Nanobody mutations against a bacterial DOPA 4,5-dioxygenase-related protein

An arginine stands out on the target, a bacterial DOPA 4,5-dioxygenase-related protein, where it shares a positively charged loop with a histidine and a lysine. The site also takes in neighbouring strands and a glutamate on a helix.

Target sequence: MIKADDTPASVRPSAEKGTPTSMQDIHGYHAHIYFNAQTLDQARALCEAATEKFAVQMGRVHQKLVGPHPDWSCQLAFGHELLADVTLWLALNRDGLVVFLHPLTGNELRDHTDHAIWMGEVRPLDLSALTC

Starting nanobody (VHH): QWQLVESGGGLVQAGGSLRLSCTASGFLISLNDIGWYRQTAGNEREWVAFIKTNGKTDYADSVKGRFTISRDNAKNTVYLQMNSLKPEDTAVYYCATVDLDDDGRAYYWGQGTPVTVSS

A model of the two together, with the target as the first chain:
Amino acid sequence: MIKADDTPASVRPSAEKGTPTSMQDIHGYHAHIYFNAQTLDQARALCEAATEKFAVQMGRVHQKLVGPHPDWSCQLAFGHELLADVTLWLALNRDGLVVFLHPLTGNELRDHTDHAIWMGEVRPLDLSALTC
Amino acid sequence: QWQLVESGGGLVQAGGSLRLSCTASGFLISLNDIGWYRQTAGNEREWVAFIKTNGKTDYADSVKGRFTISRDNAKNTVYLQMNSLKPEDTAVYYCATVDLDDDGRAYYWGQGTPVTVSS
């Protein structure tokens, strides 16, 4: 006989995860454009176009796995005043590339988990890279 | 267009204090991991401290407990407070943007500010 309610305790948010983060804690944003060898030129062009349209900071175009990221990536950094424009522009122009966008709140682990915004698909991050 | 400018260096006696400043123009320090480095004649630059965008800090063992990195986002400036200075702290000090996800490589450097600690 199968029981109807076997939800494990681990699916419930911890007290730490349940505490709301204030918008006043946000001091900026990172958007990571994910790609591979096949889509490298496309991703570089997208990031470069973003710097031409907006006052965003473009990071290095990584052709290796770095940090918590499961794919090759390039970071765009920007302030709150650009959030609406950059987010919408990426949604309209990413053309199949996966985008991982998150705020900078002082809680790096939560920024990459509870506060994550994904375009395309949710990808698994290597969270151990955030604890050292 | 992007620049980092260090200031606050000078001559100080051992046991004294200095505060170095690193002011950015053309970009926001709040969006970057920032590091302090130092270089003595004939040697490679050595990492001293960093501050992450999330406010976390870390220090080289040689300066822990004596140096403090901080920032003021409104002034677009990162500071290095150096206390209990020793003659071996004599160096040119640089600030830089740091890619901590890529082995801590630095890639936008200031011009440097010299610090001399006399015995």

All structures and outcomes here come from computed predictions, not from measurements. Residues are numbered sequentially along each chain rather than by an antibody scheme, and every mutation is in the binder.

At the start, CDR1 rests L31 on the target's strands, CDR2 pairs K52 with target E108, and CDR3 faces the target loop carrying R60, H62 and K64. Each mutant is compared with the parent, meaning the best design so far.

Is D102W predicted to make this nanobody a better binder?

Result: No, a far worse one. In the parent, D102 of CDR3 forms salt bridges with target R60 and K64 and lies against H62. The mutant cannot be placed reliably on the target, plausibly because a bulky, neutral ring cannot replace that charge pairing.

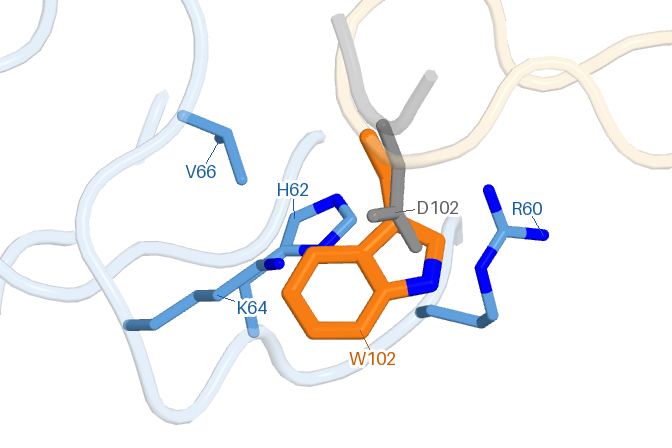
D102W beside target R60, H62, K64 and V66, with the old side chain gray, the new one orange and target residues blue. Throughout, dashed lines are the polar contacts of just the one model drawn; the text goes by what most predictions agree on, which may be fewer bonds.

Would the S30T mutant be expected to bind better or worse than the parent?

Result: Neither; about the same. This CDR1 serine only grazes target H27, and threonine grazes H27 and L104. Binder Y107 gains a hydrogen bond to target R60 without evident benefit, and S30 stays.

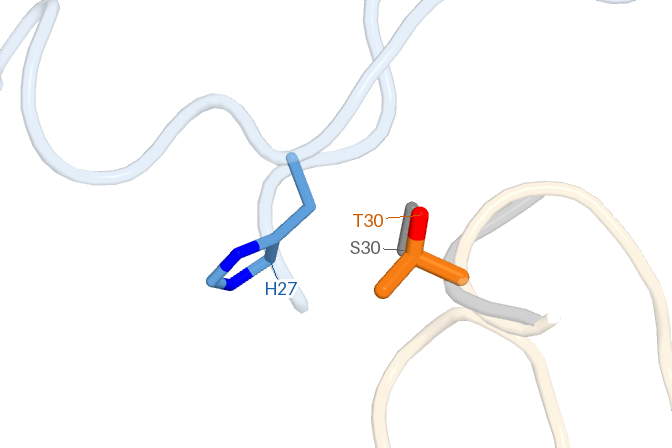
S30T beside target H27.

How does N54S alter the way the binder recognises the target?

Result: Predicted recognition improves, and this mutant becomes the parent. N54 in CDR2 presses on target G106, whereas serine only brushes T105, G106 and E108. Since lighter contact does better, asparagine may be crowding this loop.

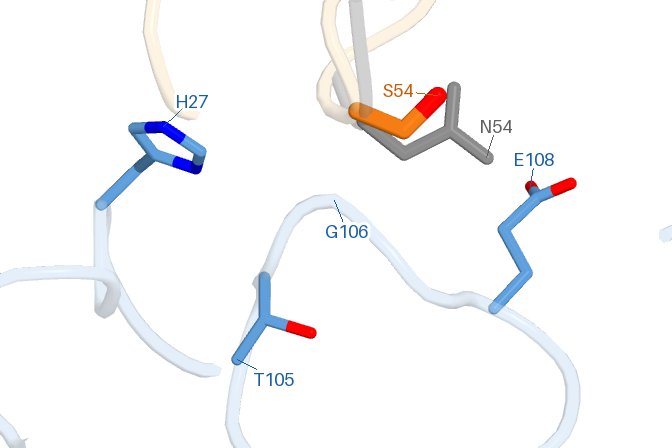
N54S with target H27, T105, G106 and E108.

Does D102H make for a better binder in the model?

Result: No, a much worse one. The parent's D102 touches target H62 and forms a salt bridge with K64, while the histidine mutant yields no trustworthy bound structure. Histidine and tryptophan both remove the negative charge and add bulk, so either change could be responsible.

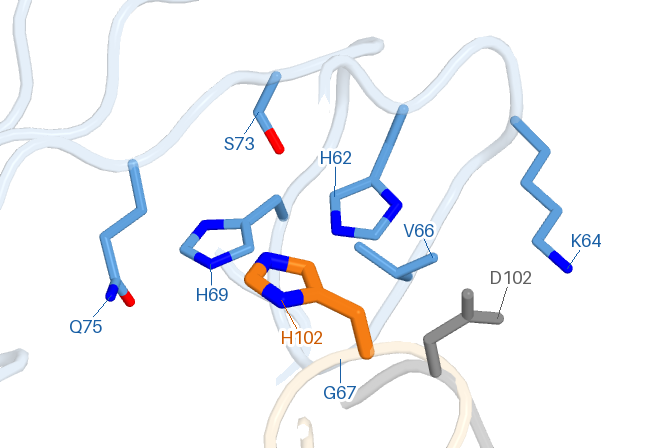
D102H laid onto the parent's pose, with target residues including H62, K64, V66 and G67.

Is the L31V mutant predicted to bind better or worse than the parent?

Result: Better, and L31V is carried forward. Leucine in CDR1 contacts target G28, Q57, A77 and F78. Valine keeps G28 and A77, exchanges the others for L104, and preserves the backbone hydrogen bond to target H30. The shorter, beta-branched side chain may sit more comfortably against these strands.

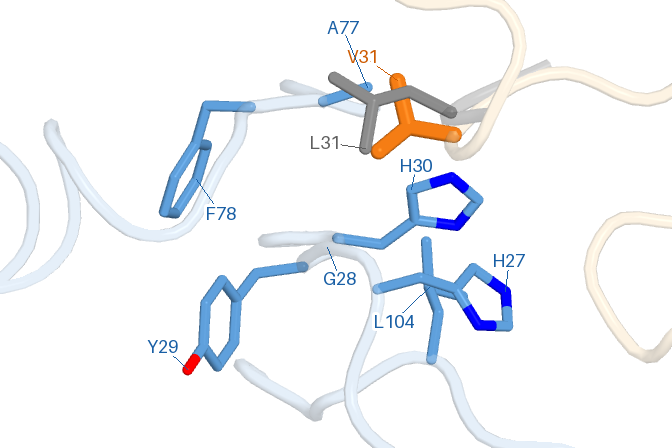
L31V among target residues including G28, H30, A77, F78 and L104.

What does D99L do to recognition of the target?

Result: Predicted recognition worsens. D99 in CDR3 hydrogen-bonds to target H62, whereas leucine merely leans on R60. Nearby contacts shift, and even a new salt bridge from binder D103 to target K64 does not compensate. A nonpolar side chain seems poorly suited to this polar, basic spot.

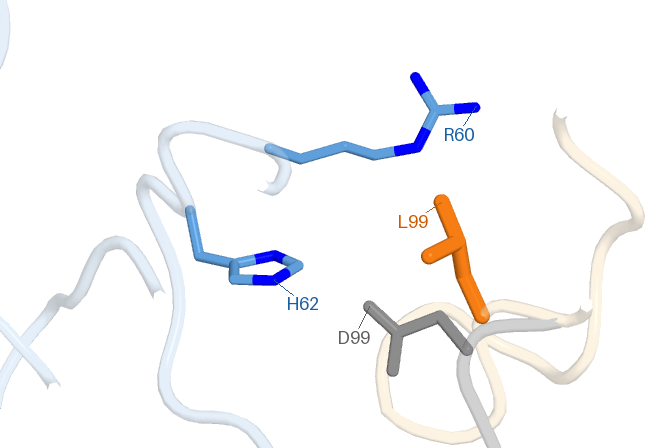
D99L beside target R60 and H62.

Is A106P expected to make the nanobody a better binder?

Result: Yes, and this mutant is the new parent. Alanine in CDR3 has no consistent contact with the target, but the proline backbone hydrogen-bonds to target R60. Binder D99 also gains a salt bridge with R60, and binder D101 regains contact with target V66. Proline restricts backbone motion, so it may hold CDR3 in a shape that suits the target loop.

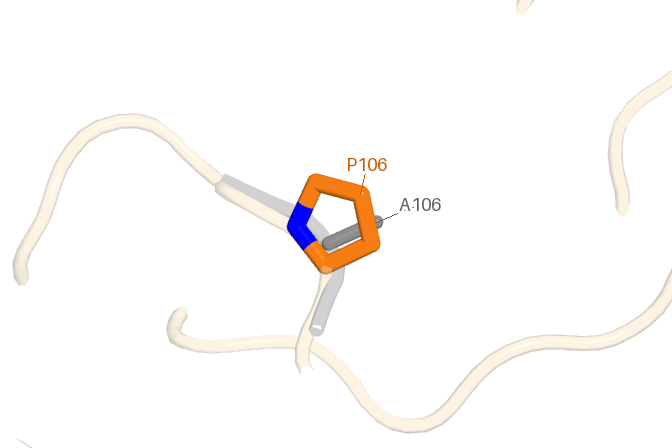
A106P, with no target residue near enough to be drawn.

Would the F27R mutant bind better or worse than the parent in the model?

Result: Worse. F27 in CDR1 lies against target Q57. Arginine keeps that contact and reaches target V56, hydrogen-bonding to its backbone, but binder Y107 loses its hydrogen bond to the backbone of target R60. That loss, or the loss of the aromatic ring, may outweigh the new bond.

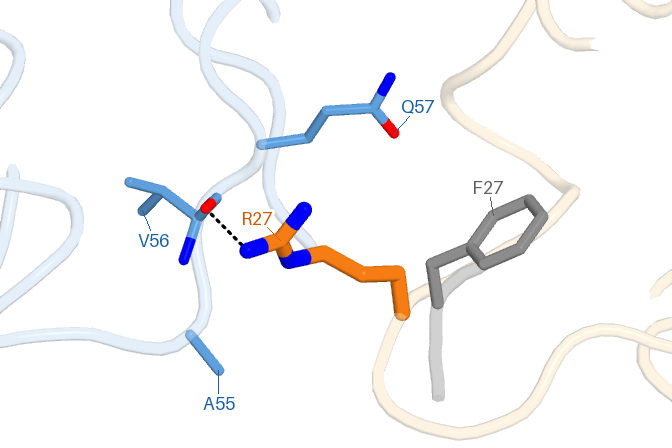
F27R with target A55, V56 and Q57.

How does K52R affect the way the binder recognises the target?

Result: Predicted recognition is essentially unchanged, and K52 stays. Either side chain at this CDR2 position forms a salt bridge with target E108, and an added contact between binder S54 and E108 makes little difference. The positive charge appears to matter more than the group that carries it.

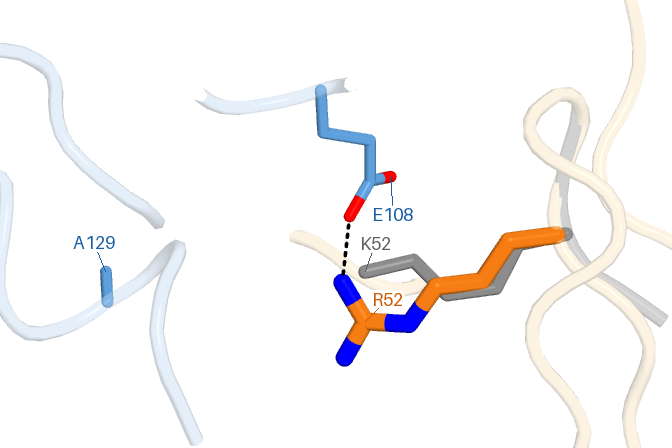
K52R near target E108 and A129.

Does D101S give a better predicted binder?

Result: No, it is much the same, so the parent is kept. D101 in CDR3 rests on target V66 and G67, and serine touches only V66. This aspartate has no salt bridge to lose, which may explain why its charge is dispensable.

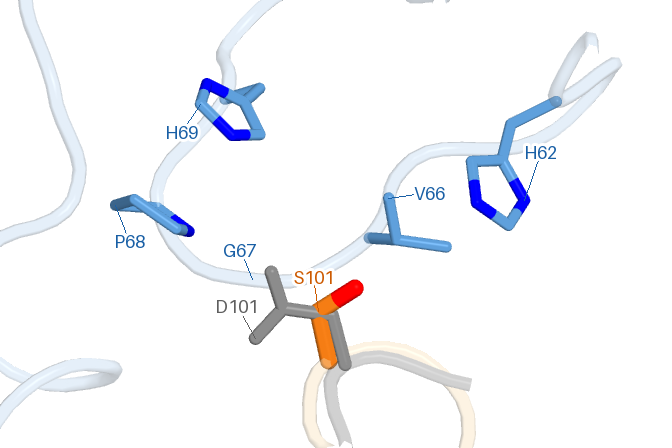
D101S beside target H62, V66, G67, P68 and H69.

Should the K52E mutant be expected to bind better or worse than the parent?

Result: Far worse. The salt bridge with target E108 gives way to negative charges facing each other, and binder Y107 loses its hydrogen bond to the backbone of target R60. Repulsion in place of attraction is the likely cause, consistent with lysine and arginine both serving here.

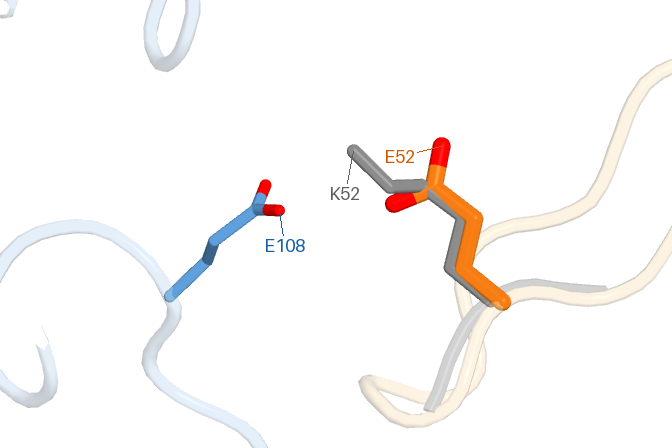
K52E beside target E108.

How does V31H change recognition of the target?

Result: Predicted recognition worsens sharply. Histidine keeps the backbone bond to target H30, hydrogen-bonds to the backbone of H27 and touches F78, but gives up valine's contacts with G28, A77 and L104. Farther away, binder D99 loses its salt bridge with target R60, and binder Y107 loses its hold on target G59 and the R60 backbone. The larger, polar ring may fit badly enough to shift the nanobody.

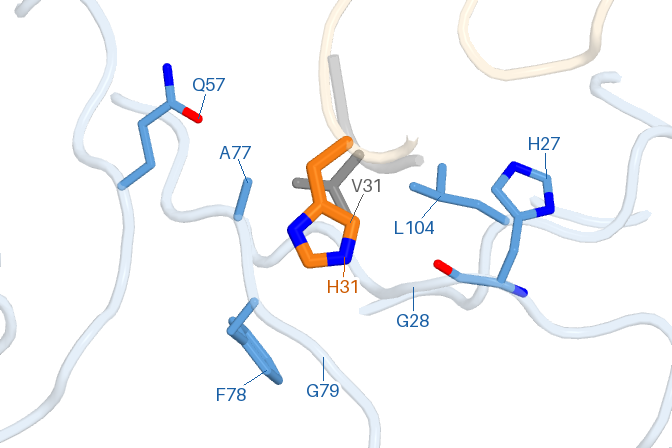
V31H among target residues including H27, G28, A77, F78 and L104.

Does F27W make the nanobody a better binder in the model?

Result: No, it is about the same, and F27 stays. Tryptophan rests on target Q57 just as phenylalanine does, while W2 in the binder's framework loses its own contact with Q57. Either aromatic ring seems adequate.

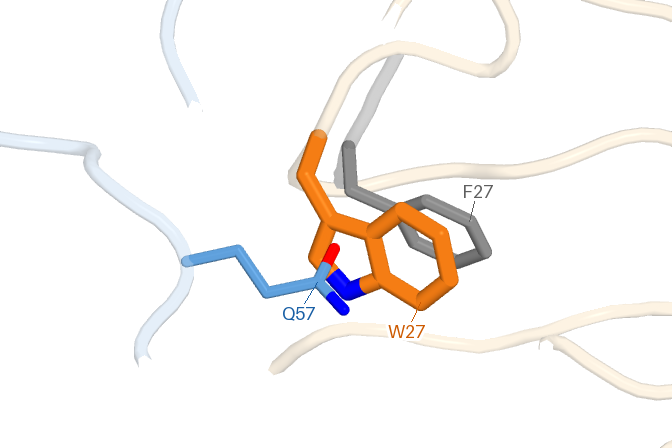
F27W beside target Q57.

Would the S54N mutant be predicted to bind better or worse than the parent?

Result: Far worse. Restoring asparagine replaces serine's light touch on target T105, G106 and E108 with closer packing on G106 and E108. This agrees with the earlier comparison and again suggests crowding, although the contacts do not clearly explain why the gap is larger in this parent.

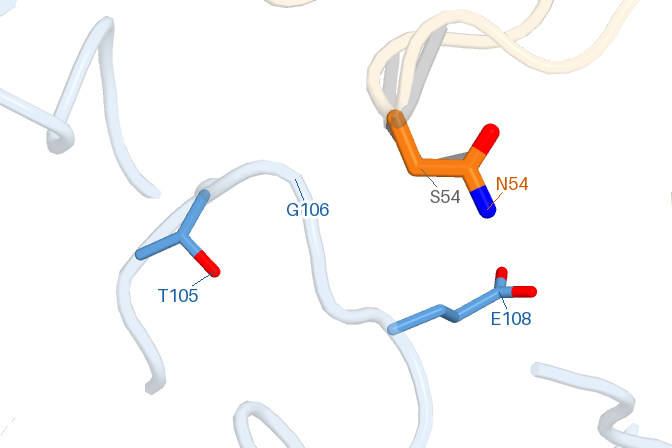
S54N with target T105, G106 and E108.

What does Y107W do to the way the binder recognises the target?

Result: Predicted recognition worsens, so Y107 stays. Both rings at this CDR3 position lie against target G59 and R60, but only tyrosine hydrogen-bonds to the R60 backbone. Its hydroxyl probably reaches a partner that tryptophan's ring nitrogen cannot.

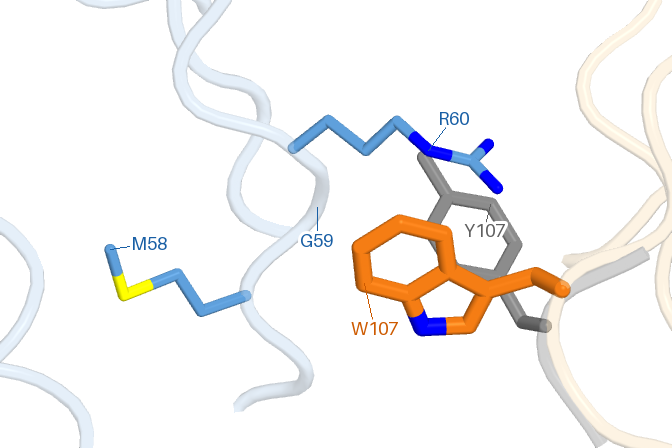
Y107W beside target M58, G59 and R60.

The best design overall is L31V+N54S+A106P, which is predicted to bind far better than the start and has a confidently modelled interface.

Final sequence: QWQLVESGGGLVQAGGSLRLSCTASGFLISVNDIGWYRQTAGNEREWVAFIKTSGKTDYADSVKGRFTISRDNAKNTVYLQMNSLKPEDTAVYYCATVDLDDDGRPYYWGQGTPVTVSS

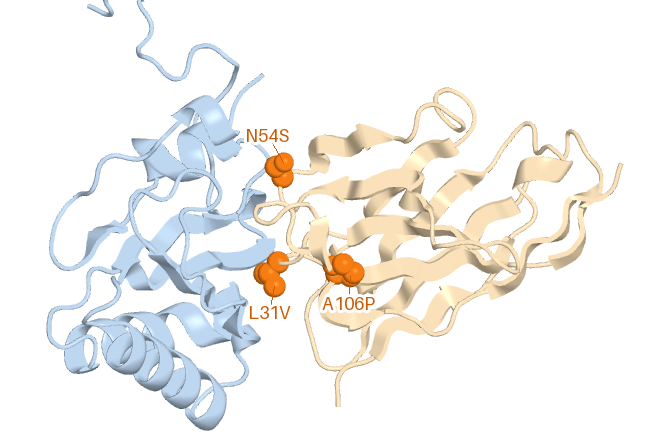
The whole final complex, with the target pale blue, the binder pale orange and the side chains of L31V+N54S+A106P as orange spheres.

Against the target's basic loop, the predictions favor aspartates at binder positions 99 and 102, which between them engage target R60, H62 and K64. They also favor proline at binder position 106 and tyrosine at 107, each hydrogen-bonded to target R60. On the strands, they favor a compact hydrophobic valine at binder position 31 and an aromatic ring at 27, over target Q57. In CDR2, they favor lysine or arginine at 52, opposite target E108, and a small serine at 54. Binder position 30 tolerates threonine, and 101 tolerates serine.

The changes to avoid in the binder, by the same predictions, are bulky uncharged residues at 99 or 102, a negative charge at 52, larger side chains at 31 or 54, arginine at 27, and a ring at 107 that gives up tyrosine's hydrogen bond. Matching charge and size appears to count for more on this target than simply adding contacts.